Client: The target is a DUF2237 domain-containing protein, a family whose name marks a domain of unknown function. The binder is an antibody Fv, with heavy chain HC and light chain LC, each numbered sequentially from its first residue.

Target sequence: MPFHPDPKINGLNVLGEPLASCCFSPITGYFRNGFCHTATTDLGQHTVCAEMTSEFLNFSQKVGNDLITPLPEHGFPGLQPGDFWCLCVTRWVEAYQNDMAPRVKLQACHQAVLAYVPLDLLMEYAV

Starting Fv, HC then LC: VH: EVQLVESGGVVVQPGGSLRLSCAASGFSLSDYKMSWVRQAPGKGLEWVSLIYQDSSVIYYADSVKGRFTISRDNSKNSLYLQMSSLRAEDTALYYCASVYMSGGKFLSLIMGVWGKGTTVTVSS VL: DIQMTQSPSSLSASVGDRVTITCQASQVIYGFLNWYQQKPGKAPKLLIYDADTLQTGVPSRFSGSGSGTDFTFTISSLQPEDIATYYCQQGIKPRTTFGPGTKVDIK

Predicted complex (target, then binder):
């Protein structure tokens, strides 16, 4: 059954449209609801819906953001290439700086990303 | 008081080796990327190298790659630059600097705290 | 690597004058551009980051603007203590690069 969006939770995406889902398998998001929703409690700003690659996953593990190893106590399954995941904005920017940035699903990136990353830059990485 | 203090700059012969140190005080080096930047007499700033907090990622300028090695020891709150095969064009004042994302609207990498520099002269 | 250029290489102006320095990147860096001041005999000091944001404690006479490849740094009313060399720096990549600097003197 589709989840009815709460206006406070769903917000707008980087295109100014209603925020689309990122991924339900694995289920992603700061709230683990499949959307890159955010709140003031989300200090990491898990707002960038990105498609995982081997290159990014290995780089991310190397720099201290291990997305490969499962953490069952947190409901984190470990990611594989092809999975979509709501990344922290600073981790996406870090990958970009190192030529390792994954492509993004613009419709599923929360508009809060635009406080840190220009839309033109994100559009170069659109899926 | 937040400080970076470089040391080890001396006069050396071409082809020689030298190790520079940078000691941090008033803050934890482990929280920051670190960089070496040099300035030849009367010239502009030239970035030399950058190292991540845990040494996981290291970059060098092409002009020094293969001759210089950046390292850090976070337990001693210190940054190092091992220089070898020194050339006359390596003559410069060498600064260390802390590096972090701005936290602003572009998350630029900025160099926040700078030391006063240590002078390396490569001369026969 | 990203090449940075600055104009002019040097200038002299009177106290109270408006001073403008330009910086150009060899490729698009959006707004990932920082400005540093280096007074004679001193280490560089960050003045402006992200093209137009003043670092805390920097006087309001300093400002920056621009995006993409073309950037401008302005001192609205030059003061004697502003004698320095000013550098732009791209902060988009870890392999950062500085402009060649602009030396500012008082007439």
């Amino acid at each position: 059954m589709p989840f009815h969006p709460d206006p406070k939770i769903n917000g707008l995406n980087v295109l100014g449209e209603p925020l689309a889902s990122c991924c339900f398998s694995p289920i992603t998001g700061y709230f683990r609801n499949g959307f890159c929703h955010t709140a003031t409690t989300d200090l990491g700003q898990h707002t960038v819906c990105a498609e995982m690659t081997s290159e990014f996953l290995n780089f991310s593990q190397k720099v201290g953001n291990d997305l490969i190893t499962p953490l069952p106590e947190h409901g984190f399954p470990g990611l594989q290439p092809g999975d979509f995941w709501c990344l922290c904005v600073t981790r996406w920017v870090e990958a970009y700086q190192n030529d390792m940035a994954p492509r993004v699903k613009l419709q599923a990136c929360h508009q809060a990303v635009l406080a840190y990353v220009p839309l033109d830059l994100l559009m170069e990485y659109a899926v | 008081e937040v400080q970076l203090v470089e040391s080890g700059g001396v006069v050396v012969q071409p082809g020689g080796s030298l190790r520079l140190s940078c000691a941090a005080s008033g803050f934890s080096l482990s929280d920051y990327k670190m960089s070496w930047v040099r300035q030849a007499p009367g010239k502009g700033l030239e970035w030399v190298s950058l190292i991540y907090q845990d040494s996981s990622v290291i970059y060098y300028a092409d002009s020094v790659k293969g001759r210089f090695t950046i390292s850090r020891d976070n337990s001693k709150n210190s940054l190092y630059l091992q220089m070898s095969s020194l050339r006359a064009e390596d003559t410069a004042l060498y600064y260390c600097a802390s590096v972090y994302m701005s936290g602003g609207k572009f998350l630029s990498l900025i160099m926040g705290v700078w030391g006063k520099g240590t002078t390396v002269t490569v001369s026969s | 690597d990203i090449q940075m250029t600055q104009s002019p290489s040097s200038l002299s102006a009177s106290v109270g004058d408006r001073v403008t320095i330009t910086c150009q990147a060899s490729q698009v860096i959006y707004g990932f551009l920082n400005w540093y001041q280096q007074k004679p005999g001193k280490a560089p000091k960050l003045l402006i980051y992200d093209a137009d944001t003043l670092q805390t404690g920097v006087p309001s006479r300093f400002s920056g603007s621009g995006s993409g490849t073309d950037f401008t740094f302005t001192i609205s009313s030059l003061q004697p203590e502003d004698i320095a060399t000013y550098y732009c720096q791209q902060g988009i990549k870890p392999r950062t690069t500085f402009g060649p600097g602009t030396k500012v003197d008082i007439k």

What does the binding site look like?

Consultant: It is mostly helical. Target residues Phe59, Lys62, Val63, Thr90, Val93, Glu94, Tyr96, Gln97, Asn98, Ala115, Tyr116, Asp120, Leu121 and Glu124 lie in helices, while Asp99 and Pro118 lie in loops. So greasy patches sit beside polar and charged groups. All the structures and binding effects we discuss are computed predictions; none has been measured.

Client: And how does the starting Fv, our first parent, engage it?

Consultant: In the model, HC Tyr52 packs against target Val63 and hydrogen-bonds to Asn98, which HC Tyr59 also reaches. HC Ser56 lies on Lys62. In CDR-H3, Met101, Phe106, Leu107 and Leu109 cover Val93, Pro118, Tyr116, Gln97 and their neighbours. LC contributes Tyr30, Ile92, Lys93 and Pro94; Lys93 forms a salt bridge with target Asp99. A mutant replaces the parent only if it is predicted to bind better.

Client: Take the mutant with S56A in HC, in CDR-H2, and I92K in LC, in CDR-L3.

Consultant: Predicted affinity is essentially unchanged, so the parent stays. HC Ala56 still packs on target Lys62 and adds a backbone hydrogen bond to it. LC Lys92 keeps Ile92's packing on Tyr96 and gains a hydrogen bond there. HC Leu107 also gains a backbone hydrogen bond to Gln97, while LC Lys93 loses its packing on that residue. These gains and losses may offset one another.

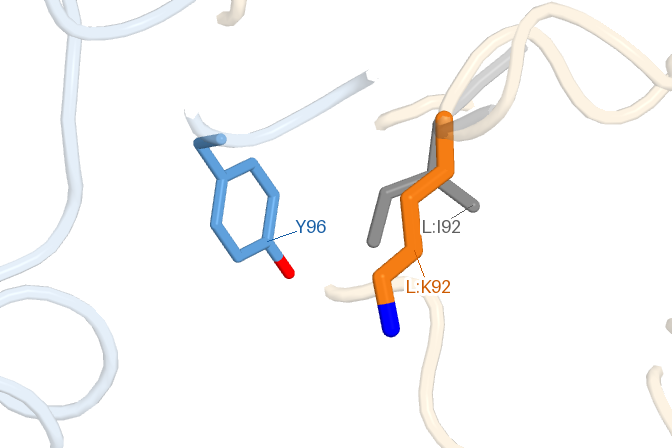
LC I92K beside target Tyr96, with the old side chain in gray, the new one in orange and the target in blue. The close-ups each come from a single predicted structure, whose polar contacts are dashed; the text goes by what most predictions agree on, which may be fewer bonds.

Client: Next, Y52H in HC, also in CDR-H2.

Consultant: This swap is predicted to destabilize the complex severely, and the parent is kept. Tyr52 packs on target Val63 and hydrogen-bonds to Asn98; His52 only grazes both. Histidine is smaller and more polar, which probably suits the greasy Val63 less well.

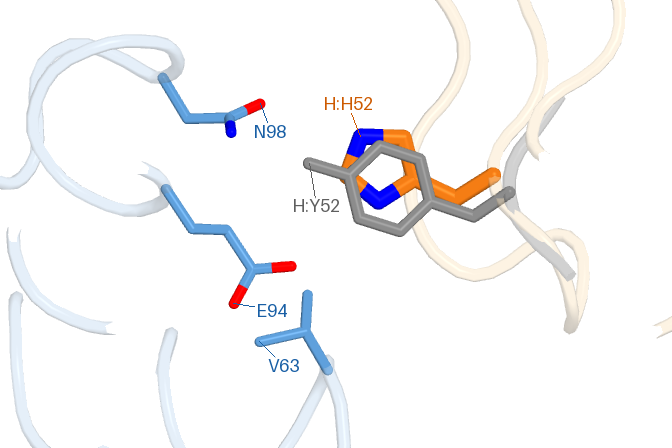
HC Y52H with target residues Val63, Glu94 and Asn98.

Client: What about L107W in HC, in CDR-H3, together with Y30F in LC, in CDR-L1?

Consultant: Predicted affinity decreases, so neither swap is carried forward. HC Leu107 touches target Thr90, Val93 and Tyr116, but Trp107 keeps only Tyr116. LC Phe30 holds on to Asp120 and Leu121 while losing Pro118 and the hydrogen bond to Glu124; phenylalanine has no hydroxyl to replace tyrosine's. HC Met101 also loses Glu94. The pair does not reveal which swap costs more.

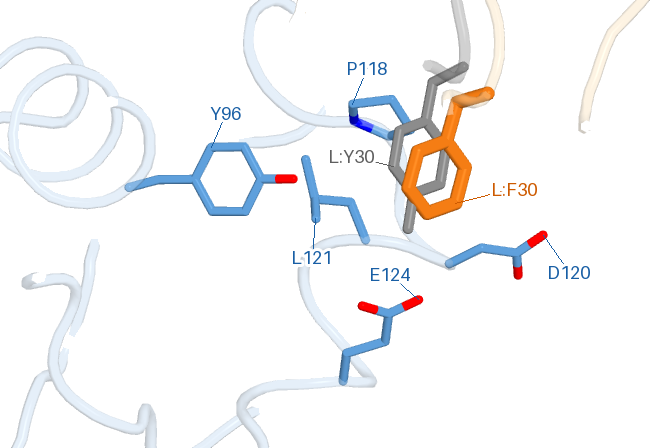
LC Y30F with target residues Tyr96, Pro118, Asp120, Leu121 and Glu124.

Client: Now Y59L in HC, in CDR-H2, with I92L in LC.

Consultant: A large loss of predicted affinity follows, and the parent remains. HC Tyr59 hydrogen-bonds to target Asn98, whereas Leu59 makes no lasting contact with the target. LC Leu92 still packs on Tyr96, as Ile92 does. The contacts therefore point towards position 59, where leucine's side chain cannot hydrogen-bond, but the two swaps are not separated.

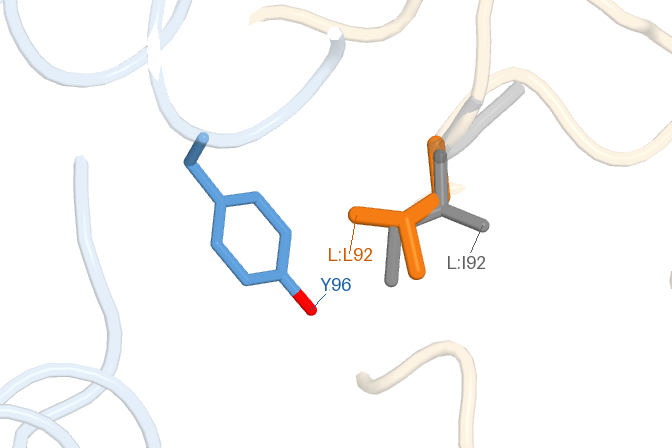
LC I92L beside target Tyr96.

Client: M101V in HC, near the start of CDR-H3?

Consultant: The mutant is predicted to bind less well than the parent, which stays in place. Met101 packs on target Val93 and Glu94; Val101 has no steady contact with either. Valine is also nonpolar, so its shorter side chain is the likelier problem.

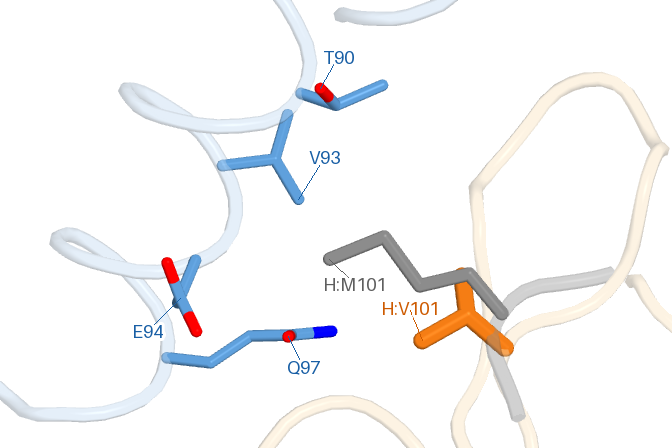
HC M101V with target residues Thr90, Val93, Glu94 and Gln97.

Client: Then S56R and L107Q, both in HC.

Consultant: Together they are predicted to destabilize the complex severely, and both are dropped. The parent has Ser56 on target Lys62 and Leu107 on Thr90, Val93 and Tyr116. Neither new side chain is placed reliably enough to read its contacts. Arginine brings positive charge near a lysine, and glutamine puts a polar group where leucine met a largely greasy patch; either could hurt.

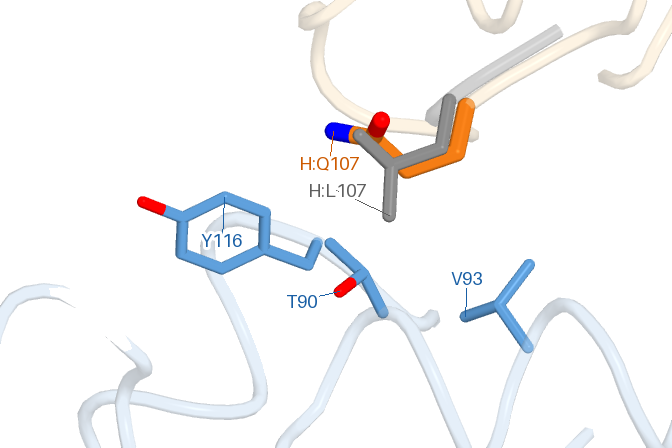
HC L107Q with target residues Thr90, Val93 and Tyr116.

Client: F106L in HC, further along CDR-H3?

Consultant: Predicted affinity falls, and the parent is retained. Phe106 packs on target Pro118, but Leu106 merely skims Tyr116. LC Phe32 moves onto Pro118, yet HC Met101 loses both Val93 and Glu94. Losing the aromatic ring probably weakens this part of the interface, and the new LC contact does not make up for it.

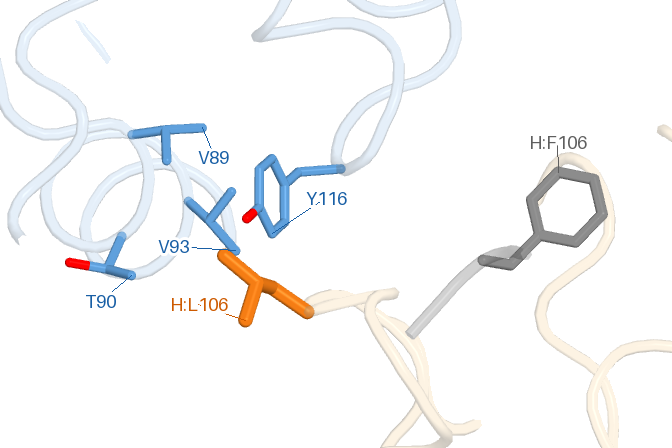
HC F106L, with the old binder laid onto the new pose, near target residues Val89, Thr90, Val93 and Tyr116.

Client: Consider Y52T with S56E, both in HC CDR-H2.

Consultant: The complex is predicted to be far less stable, so the parent stands. In the parent, Tyr52 contacts target Val63 and Asn98, and Ser56 contacts Lys62. The model is unsure where Thr52 and Glu56 go. Threonine lacks tyrosine's ring, a plausible cost at Val63. Glutamate's charge is opposite to that of Lys62, but any benefit does not rescue the pair.

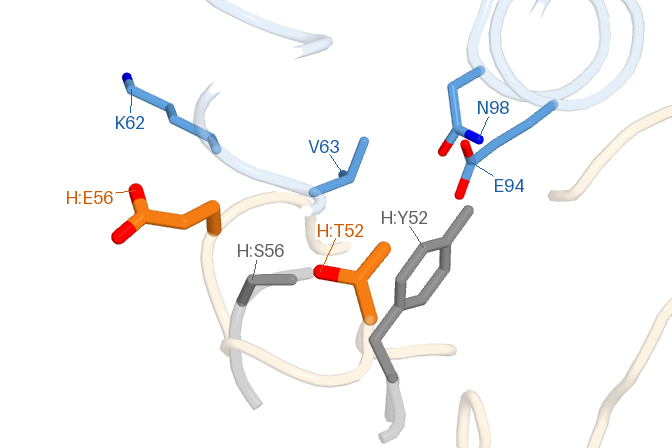
HC Y52T and S56E with target residues Lys62, Val63, Glu94 and Asn98.

Client: And D54T with F106W, again both in HC?

Consultant: No real change in predicted affinity, so the parent is not replaced. Residue 54 lies at the edge of the interface, lightly touching target Lys62 as either Asp or Thr. Trp106 packs on Pro118 just as Phe106 does. Both are aromatic, which may be why the swap is tolerated.

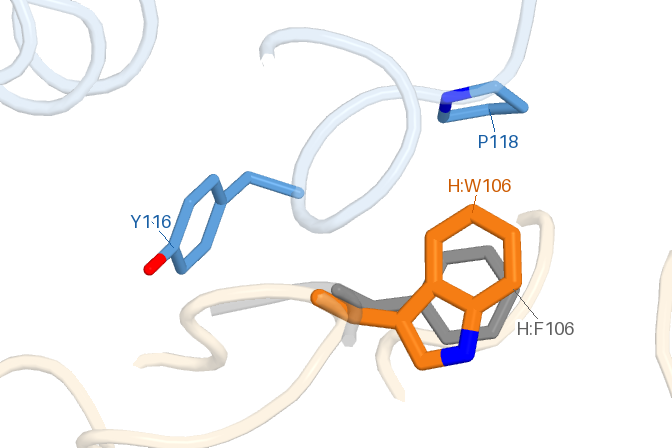
HC F106W with target residues Tyr116 and Pro118.

Client: Y52K in HC, paired with G104E in CDR-H3?

Consultant: Predicted affinity drops sharply; the parent carries on. Tyr52 packs on target Val63 and hydrogen-bonds to Asn98, while Gly104 lies loosely against Ala115 and Tyr116. Neither replacement has a dependable position in the model. Both bring charge, and lysine lacks tyrosine's aromatic ring, but the individual costs cannot be separated.

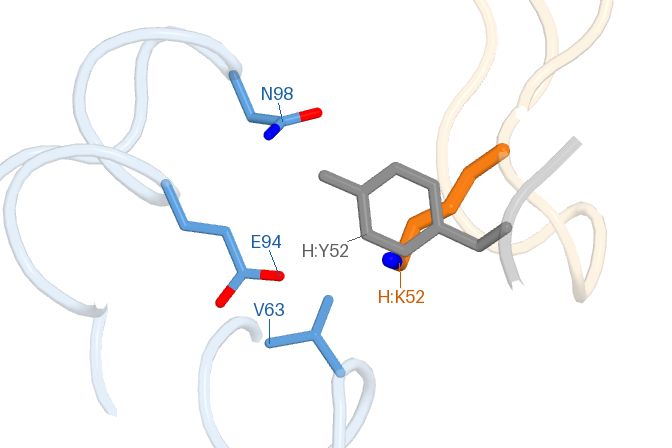
HC Y52K with target residues Val63, Glu94 and Asn98.

Client: Y59F in HC, on its own?

Consultant: This one is predicted to weaken binding, leaving the parent unchanged. Tyr59's hydrogen bond to target Asn98 disappears, and Phe59 makes only slight contact there. Since phenylalanine keeps the ring but lacks the hydroxyl, the lost polar contact is the likely reason.

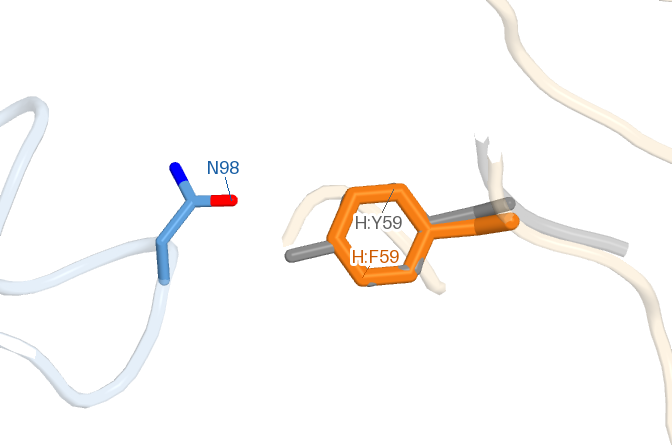
HC Y59F beside target Asn98.

Client: S56P in HC?

Consultant: The swap is predicted to destabilize the complex, and it goes no further. Ser56 packs on target Lys62, whereas Pro56 scarcely reaches it. Proline is more rigid and less polar, which may suit this spot poorly.

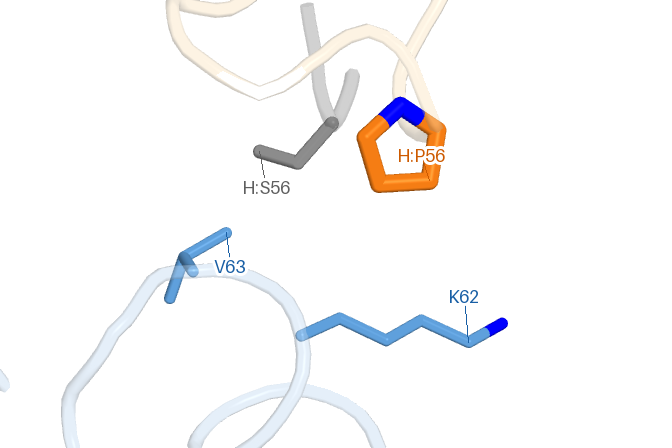
HC S56P with target residues Lys62 and Val63.

Client: D54Y with K105W, both in HC?

Consultant: Predicted affinity decreases, and the parent holds its place. Asp54's light touch on target Lys62 vanishes with Tyr54. Lys105 has only loose contact with Ala115, Tyr116 and Val117, while Trp105 packs on Ala115. That added contact does not pay off overall, and the contacts do not clearly say why.

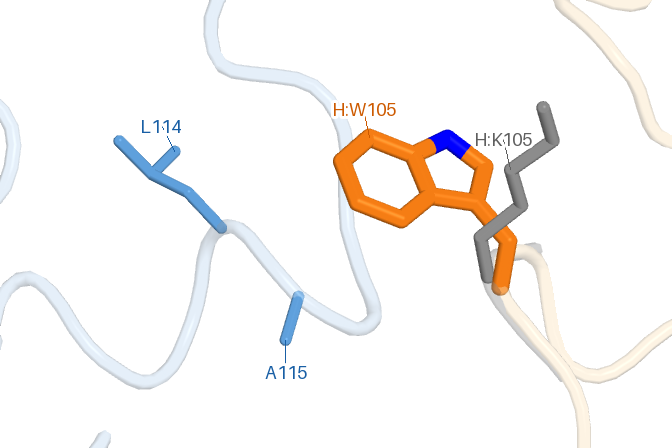
HC K105W with target residues Leu114 and Ala115.

Client: I110V in HC, late in CDR-H3, with F32W in LC CDR-L1?

Consultant: Predicted affinity increases, and this mutant becomes the new parent. HC residue 110 has no steady target contact before or after. LC Phe32 only brushes target Leu121, but Trp32 packs on both Leu121 and Pro118. HC Leu107 also gains a backbone hydrogen bond to Gln97. Tryptophan's larger aromatic surface plausibly helps, though a contribution from I110V cannot be excluded.

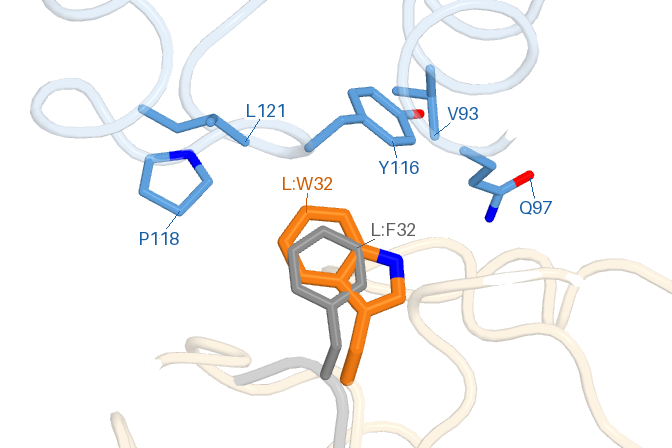
LC F32W with target residues Val93, Gln97, Tyr116, Pro118 and Leu121.

Client: On that new parent, L107Y in HC?

Consultant: The mutant is predicted to bind less well, so Leu107 stays. Tyr107 retains the packing on target Thr90, Val93 and Tyr116, and the backbone hydrogen bond to Gln97. The listed contacts do not explain the loss.

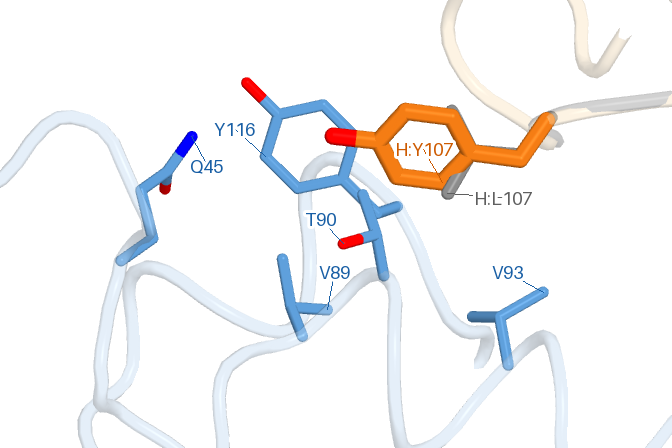
HC L107Y with target residues Gln45, Val89, Thr90, Val93 and Tyr116.

Client: P94S in LC, in CDR-L3?

Consultant: It is predicted to stabilize the complex, and Ser94 joins the parent. Pro94 packs on target Gln97; Ser94 instead forms a backbone-to-backbone hydrogen bond with Gln97 and another hydrogen bond to Asn98. HC Tyr52 gains a hydrogen bond to Glu94, and LC Lys93 now packs on Tyr96. A small polar residue seems to suit this polar stretch.

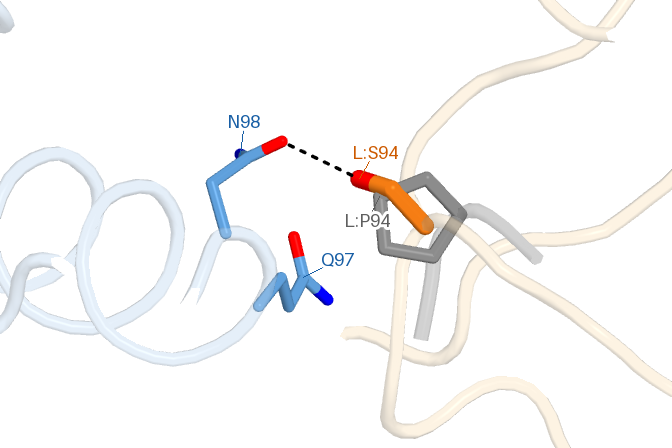
LC P94S with target residues Gln97 and Asn98.

Client: G104M in HC, tested on the updated parent?

Consultant: Predicted affinity stays level, so Gly104 is kept. Glycine and methionine both make only marginal contact with target Tyr116. The longer nonpolar side chain finds no firm new partner, which fits the flat result.

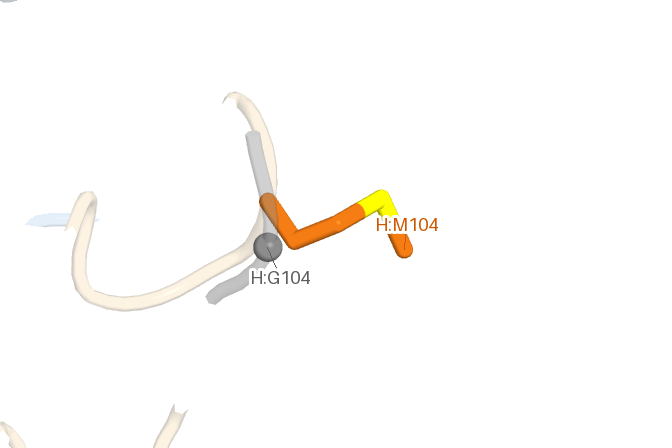
HC G104M, with no target residue close enough to be drawn.

Client: Which design is the overall best?

Consultant: The parent carrying I110V in HC plus F32W and P94S in LC. Its predicted affinity is far higher than the starting Fv's.

Final Fv, HC then LC: VH: EVQLVESGGVVVQPGGSLRLSCAASGFSLSDYKMSWVRQAPGKGLEWVSLIYQDSSVIYYADSVKGRFTISRDNSKNSLYLQMSSLRAEDTALYYCASVYMSGGKFLSLVMGVWGKGTTVTVSS VL: DIQMTQSPSSLSASVGDRVTITCQASQVIYGWLNWYQQKPGKAPKLLIYDADTLQTGVPSRFSGSGSGTDFTFTISSLQPEDIATYYCQQGIKSRTTFGPGTKVDIK

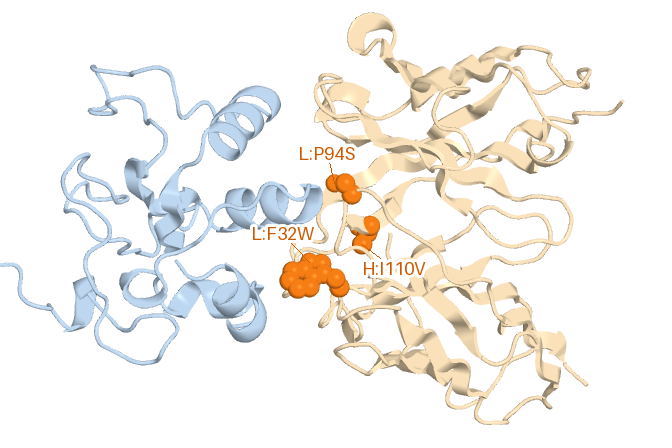
The whole final complex, with the target in pale blue, the binder in pale orange and the changed side chains as orange spheres.

Client: So what does this target want from a binder?

Consultant: The predictions favor tyrosine at HC 52, where its ring meets Val63 and its polar contacts include Asn98. Histidine alone costs a lot there; threonine and lysine also fail, though in pairs. Keep tyrosine at HC 59 for Asn98, since removing only the hydroxyl already hurts.

In CDR-H3, they favor methionine at 101 over valine, leucine at 107 over tyrosine, and an aromatic residue at 106 facing Pro118. At HC 56, stay small: alanine is tolerated in a pair, proline hurts, and arginine and glutamate appear only in pairs that lose heavily.

On LC, serine at 94 suits Gln97 and Asn98. Tryptophan at 32 is promising against Pro118 and Leu121, with its share of the gain unproven. Lys93 bridges Asp99 and is worth keeping, although no swap tests it. Above all, avoid trading the tyrosines' polar contacts for grease, or assuming that extra bulk or charge at the rim will help.